# Seminar notes: a small helical binder on the face of an acetyltransferase

The patch we worked on poses a mixed chemical problem. Its helices offer greasy side chains, L14, L21, L22 and V24, with I58 on a strand nearby, but charges of both signs are set among them: R17 and K86 are positive, D25 and E36 negative. A loop from A31 to L33 adds exposed backbone that wants hydrogen-bonding partners. A binder has to cover the grease without leaving those charges badly matched.

The target was aminoglycoside 3-N-acetyltransferase I from Niabella, possibly one domain of it. The binder was a 75-residue minibinder that met it mainly through helices 1 and 2. Everything below, structures and outcomes alike, was computed by a structural model and never measured, so please take each effect as likely but unverified.

Target sequence: MNIRYRQLLQEDGLLLRQLILLYVDVFAMTASLPDETYLKNLLFQKNIGFFVATTNDIVIGGLTAYMLPSVYSEASEVYLYDLAVKEAYQRQGIGRRLLDTLGTWCRAHGVSDFFVQASATDSAALDFYHATGGVPEAVAHFSYATGK

Starting binder, our first parent sequence: SREEKIEKTFERLLPQANTLEQLIDIILYVISNYLEDAVDVAELVYEMILERVEFTEEELEEFEEEFEKLVEMFE

Design 1. The edits were R12Y + Y29K. In the parent sequence, R12 on helix 1 formed a salt bridge with the target's D25 and packed against V24 and A28. Y29, on helix 2, lay over the target's L21 and L22, and also hydrogen-bonded to D25 and, through its own backbone, to K86. Per the model, R12Y + Y29K probably lowered affinity for the target, and by a large margin, so the parent sequence stayed. The model settled on no reliable placement, which leaves no new contacts to read. One plausible factor is that K29 would bring a positive charge close to the target's K86, also positive.

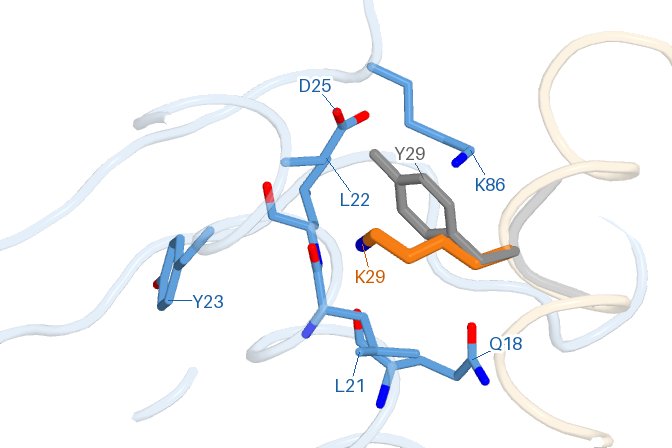
Close-up of Y29K, laid onto the earlier design's pose, with the old side chain in gray, the new one in orange and target residues, including L21, L22, D25 and K86, in blue. The close-ups each come from a single predicted structure, whose polar contacts are dashed; the text counts only contacts that most of the models share.

Design 2. Next came L28Q + N33Q, both on helix 2. L28 had packed against the target's I58, and N33 had hydrogen-bonded to K86. Predicted affinity for the L28Q + N33Q variant went down, and the parent sequence was kept. Q28 made only loose contact with the target's Q18 and I58, and Q33 was equally loose near D25, K86 and A88. A polar glutamine is probably a poor match for greasy I58, though the two edits were not separated.

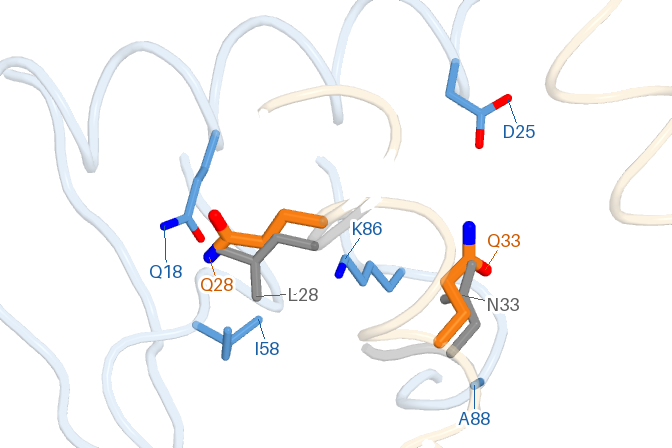
Close-up of N33Q and L28Q, with the target's Q18, D25, I58, K86 and A88.

Design 3. Here Y29K returned, this time as Y29K + S32A. Y29 held the contacts described above, while S32, further along helix 2, hydrogen-bonded to the target's K86 and, through its backbone, to Y89. Binding of the target by this binder after Y29K + S32A deteriorated sharply in the prediction, and the parent sequence did not change. Again there was no dependable pose to inspect. Repulsion between K29 and the target's K86 remains a reasonable suspicion, but the pair cannot apportion blame.

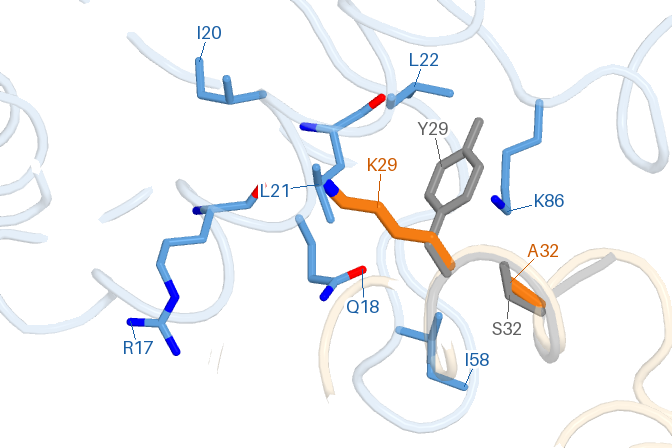
Close-up of Y29K and S32A, laid onto the earlier design's pose, with target residues including L21, L22, I58 and K86.

Design 4. The edits were T9V + R12E, both on helix 1. T9 had only brushed the target's D25, whereas R12 was the residue in a salt bridge with it. If this binder is edited by T9V + R12E, the model expects it to bind the target less strongly, so the parent sequence stood. V9 still only brushed D25, and E12 now sat close to that same aspartate. Two negative charges facing each other are the likely trouble.

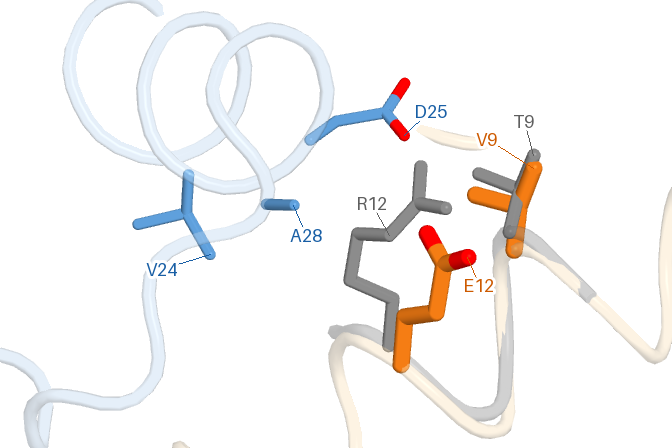
Close-up of R12E and T9V, with the target's V24, D25 and A28.

Design 5. A single edit, D25A, followed. The binder's D25, on helix 2, had formed a salt bridge with the target's R17. D25A — predicted call: worse. The parent sequence was retained. A25 still rested against R17, and neighboring residues picked up some contacts: Q22 with R17, I26 with L21 and L28 with L14. Those gains apparently did not make up for the lost negative charge opposite R17.

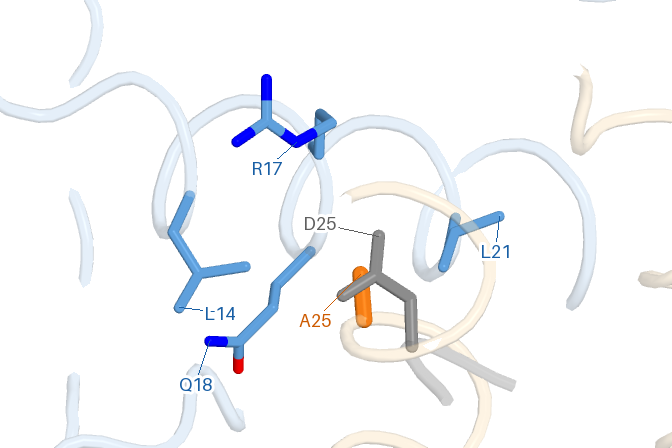
Close-up of D25A, with the target's L14, R17, Q18 and L21.

Design 6. The same position was edited again in D25Y + Y29L. The parent sequence had D25 paired with the target's R17, and Y29 spread over L21 and L22 with hydrogen bonds to D25 and K86. What happened to predicted binding with D25Y + Y29L is that it went down, a long way, and the parent sequence carried on. No trustworthy pose came out. Leucine can fill greasy space but has no side-chain hydroxyl for hydrogen bonding, and Y25 has no charge to offer R17; either could have contributed.

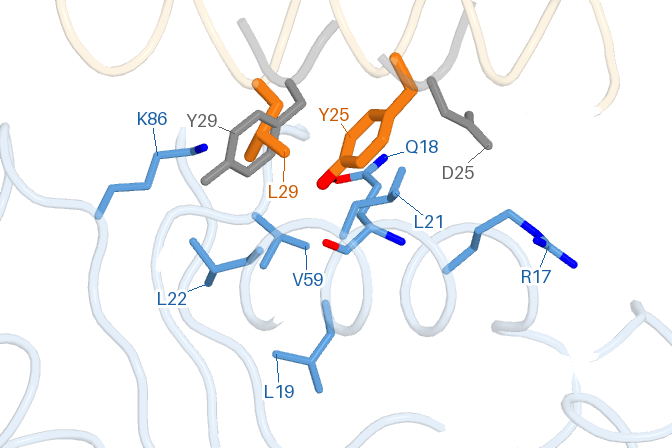
Close-up of Y29L and D25Y, with target residues including R17, L21, L22 and K86.

Design 7. Now Q22D, on helix 2. Q22 had made no lasting contact with the target. Per the model, Q22D probably lowered affinity for the target, and the parent sequence was unchanged. Yet D22 formed a salt bridge with the target's R17 and packed against L33. Nearby, the side chain of Q16 exchanged its hydrogen bond to the backbone of L33 for one to the backbone of the target's S32. The contacts do not explain the loss, a useful reminder that a new salt bridge is no guarantee.

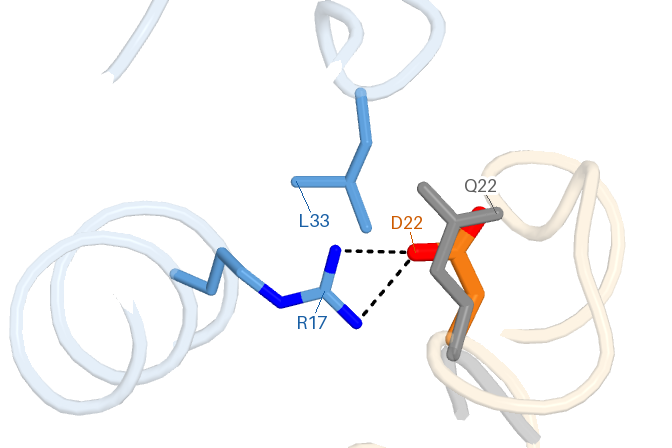
Close-up of Q22D, with the target's R17 and L33.

Design 8. The edit was F74W, on helix 4, where F74 packed against the target's I58. Predicted affinity for the F74W variant stayed about the same, so the parent sequence was not replaced. W74 packed against I58 just as F74 had. Both are large aromatic side chains, which probably made the exchange neutral.

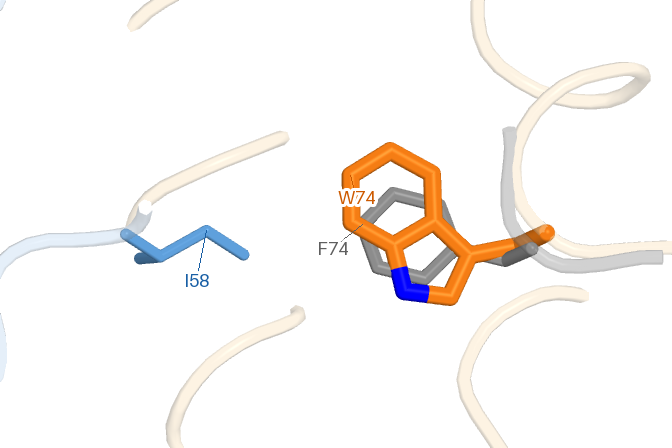
Close-up of F74W, with the target's I58.

Design 9. This one was K5D + D25E. K5, on helix 1, had formed a salt bridge with the target's E87, and the binder's D25 had formed one with R17. Binding of the target by this binder after K5D + D25E remained comparable, as predicted, and the parent sequence was kept. D5 had no steady contact, while E25 both packed against R17 and held the salt bridge. Keeping a negative charge at position 25 probably helped; the K5 salt bridge looked dispensable in this combination.

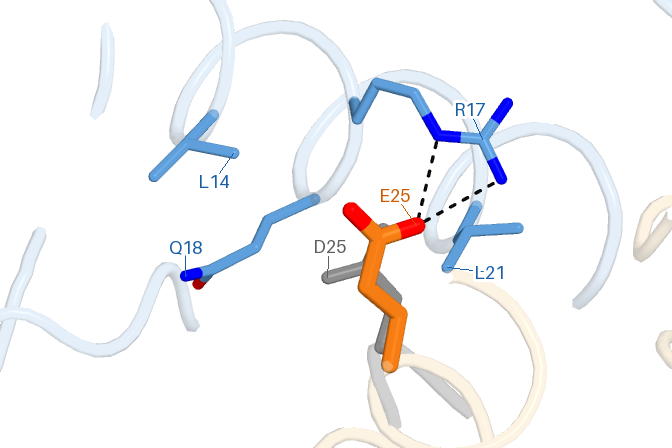
Close-up of D25E, with the target's L14, R17, Q18 and L21.

Design 10. We then looked at R12Q + L28M. R12 was the partner of the target's D25, and L28 was packed against I58. If this binder is edited by R12Q + L28M, it is predicted to bind the target less strongly, and the parent sequence stayed in place. Q12 packed against A28, and its side chain hydrogen-bonded to the backbone of M29, but M28 kept no steady contact. Glutamine carries no charge to pair with the target's D25, a likely part of the loss.

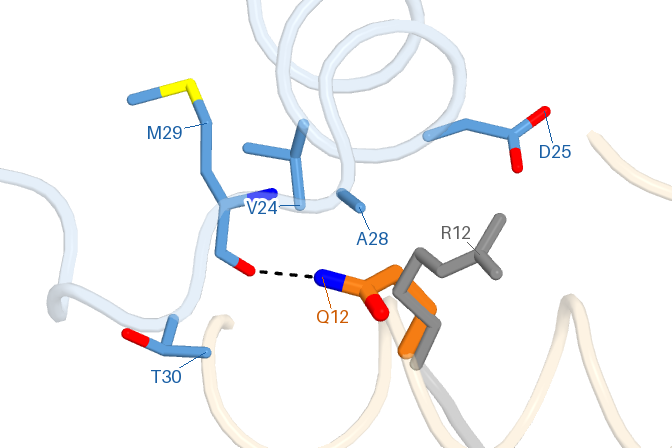
Close-up of R12Q, with the target's V24, D25, A28, M29 and T30.

Design 11. Two lysines went onto helix 1 with T9K + L13K. T9 was only loosely near the target's D25, while L13 packed against V24 and D25. T9K + L13K — predicted call: far worse. The parent sequence survived. The model gave no pose firm enough to describe. Lysine at position 13 would put a charge where a greasy side chain had met V24, which may be the cause, though T9K was never tested alone.

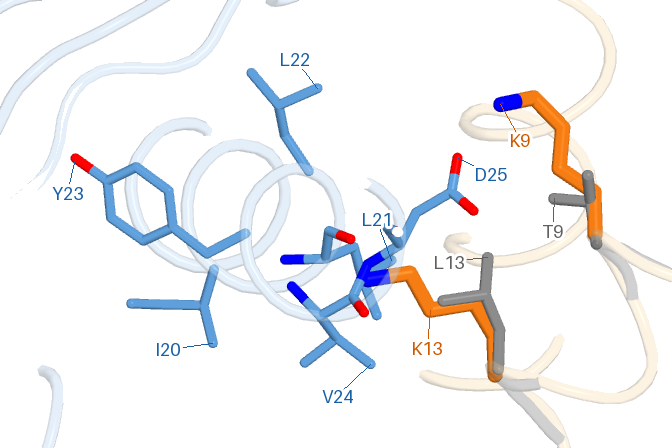
Close-up of L13K and T9K, laid onto the earlier design's pose, with target residues including L21, L22, V24 and D25.

Design 12. The edits were D25M + N33R on helix 2. The binder's D25 paired with the target's R17, and N33 hydrogen-bonded to K86. What happened to predicted binding with D25M + N33R is that it went far down, leaving the parent sequence as before. There was no reliable pose here either. The charges offer one reading: M25 gives R17 no negative partner, and R33 would sit near the like-charged K86.

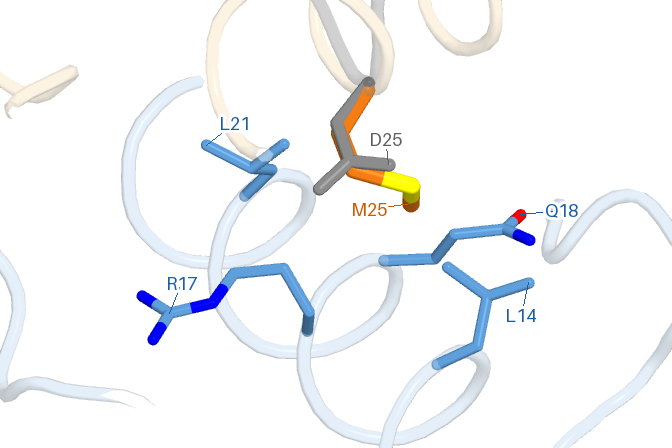
Close-up of D25M, with the target's L14, R17, Q18 and L21.

Design 13. Position 33 came up again, alone this time, as N33D. N33 had its hydrogen bond to the target's K86. Per the model, N33D probably boosted affinity for the target, and it became the new parent sequence. D33 packed against K86 and formed a salt bridge with it. A negative side chain opposite a positive one is the natural explanation, and with a single edit the gain belongs to N33D.

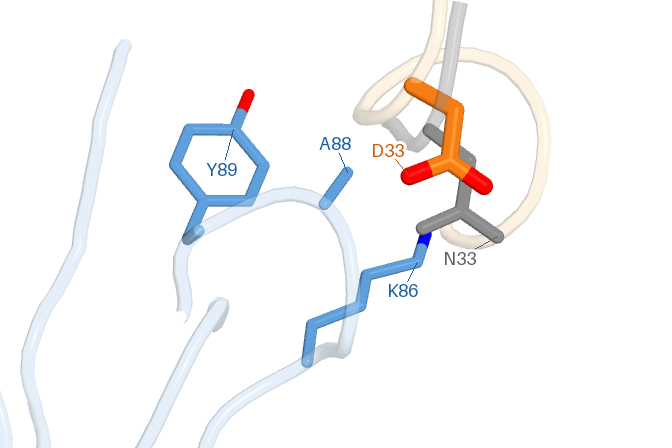
Close-up of N33D, with the target's K86, A88 and Y89.

Design 14. On that new parent sequence we tried Q16L + D25A. Q16, on helix 1, packed against the target's T30 and L33 and shared a backbone-to-backbone hydrogen bond with L33. The binder's D25 still paired with R17. Predicted affinity for the Q16L + D25A variant went down, so the parent sequence with D33 remained. L16 packed against V24, while A25 touched R17 and Q18. As in design 5, the missing negative charge opposite R17 is a likely contributor; the effect of Q16L stayed hidden.

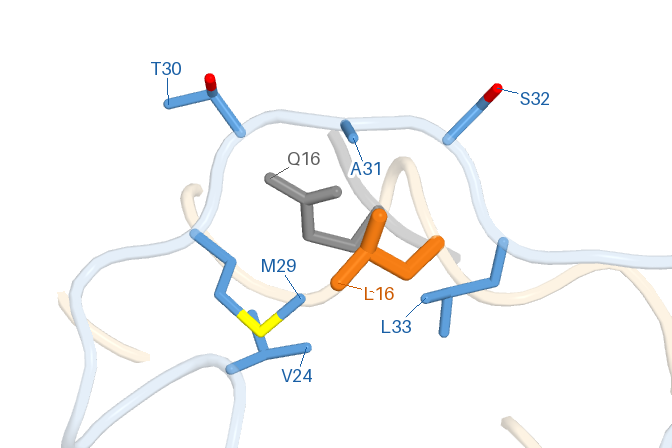
Close-up of Q16L, with the target's V24, M29, T30, A31, S32 and L33.

Design 15. Two familiar edits were combined as Q22D + D25A. In this parent sequence Q22 packed against the target's L33, and its side chain hydrogen-bonded to the backbone of P34; the binder's D25 held R17. Binding of the target by this binder after Q22D + D25A improved in the prediction, and the pair was carried forward. D22 took up the salt bridge with R17 and kept its packing on L33, while A25 rested against R17. The negative charge had in effect moved from position 25 to 22, which may be why the pair worked when each edit alone, on the earlier parent, had not.

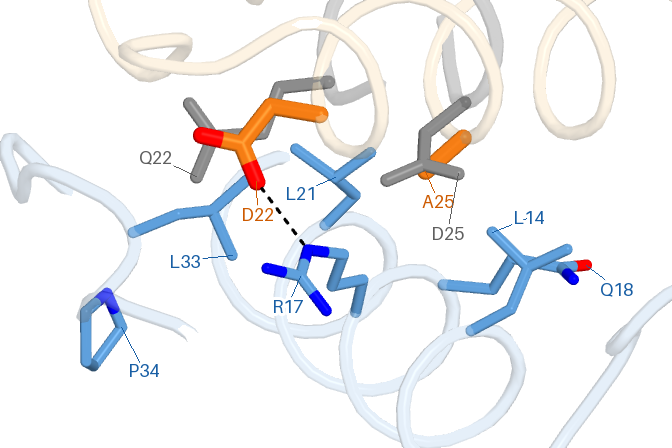
Close-up of D25A and Q22D, with the target's L14, R17, Q18, L21, L33 and P34.

Design 16. The edit was D37N, in a loop of the binder, where D37 had no steady contact with the target. If this binder is edited by D37N, it is expected to bind the target about as strongly, and the parent sequence held. N37 had no steady contact either. With nothing at the interface to change, a neutral result is unsurprising.

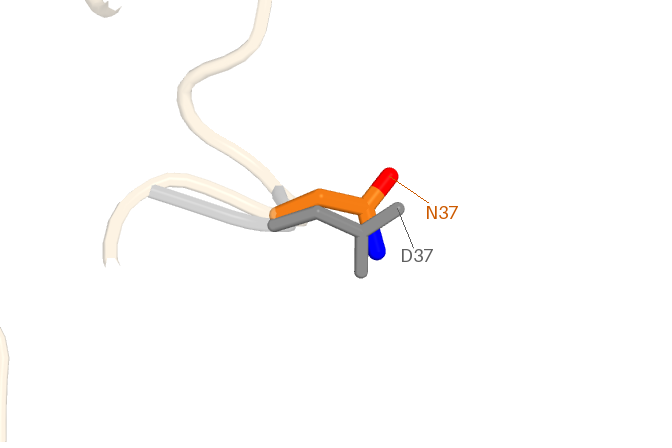
Close-up of D37N, with no target residue close enough to be drawn.

Design 17. Last came Q16L + S32G. Q16 packed against the target's V24, its side chain hydrogen-bonded to the backbone of A31, and its backbone bonded to that of L33. The binder's S32 hydrogen-bonded to K86 and, through its backbone, to Y89. Q16L + S32G — predicted call: better. The pair joined the parent sequence. L16 packed against V24 and the target's S32 and kept the backbone bond to L33; G32 kept only its backbone bond to Y89. A greasy leucine probably suits V24, but the pair does not show which edit helped.

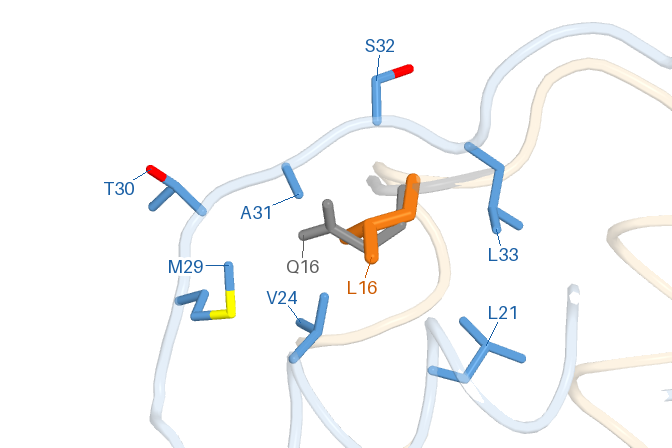
Close-up of Q16L, with target residues including V24, A31, S32 and L33.

Design 17 was therefore the overall best, predicted to bind far better than the starting binder. It carried Q16L, Q22D, D25A, S32G and N33D.

Final binder: SREEKIEKTFERLLPLANTLEDLIAIILYVIGDYLEDAVDVAELVYEMILERVEFTEEELEEFEEEFEKLVEMFE

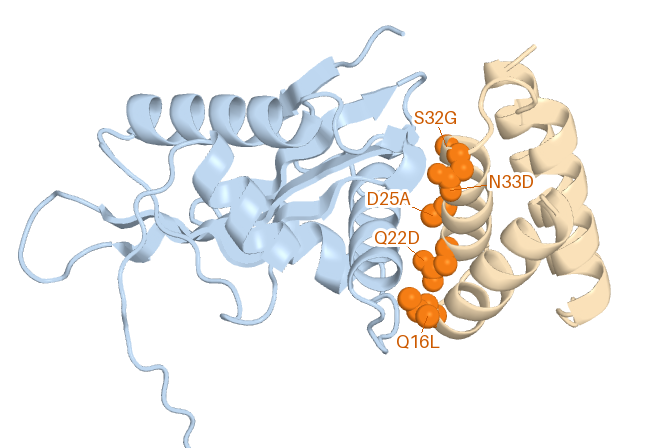
The whole final complex, with the target in pale blue, the binder in pale orange and the side chains that differ from the start as orange spheres.

What, then, did this target seem to want? The predictions favor negative side chains on helix 2 facing the target's two positive residues. Aspartate at position 33 suited K86, the clearest lesson because N33D was tested alone; glutamine and arginine there appeared only in losing pairs. For R17, an acid at position 25 served, and so did aspartate at 22 with alanine at 25. Removing the acid at 25 without supplying one at 22 was never favorable.

On helix 1, the predictions favor keeping arginine at 12, opposite the target's D25. Tyrosine, glutamate and glutamine all came with losses, though always beside another edit. Leucine at 13 and 28 is the cautious choice against the greasy patches, and tyrosine at 29 deserves protection, since every design that replaced it was predicted to be far worse, again never in isolation. Position 74 accepted either large aromatic against I58. Leucine at 16 and glycine at 32 worked as a pair, but their separate worth is unknown. Above all, avoid placing lysine or arginine near K86, or an acid near the target's D25.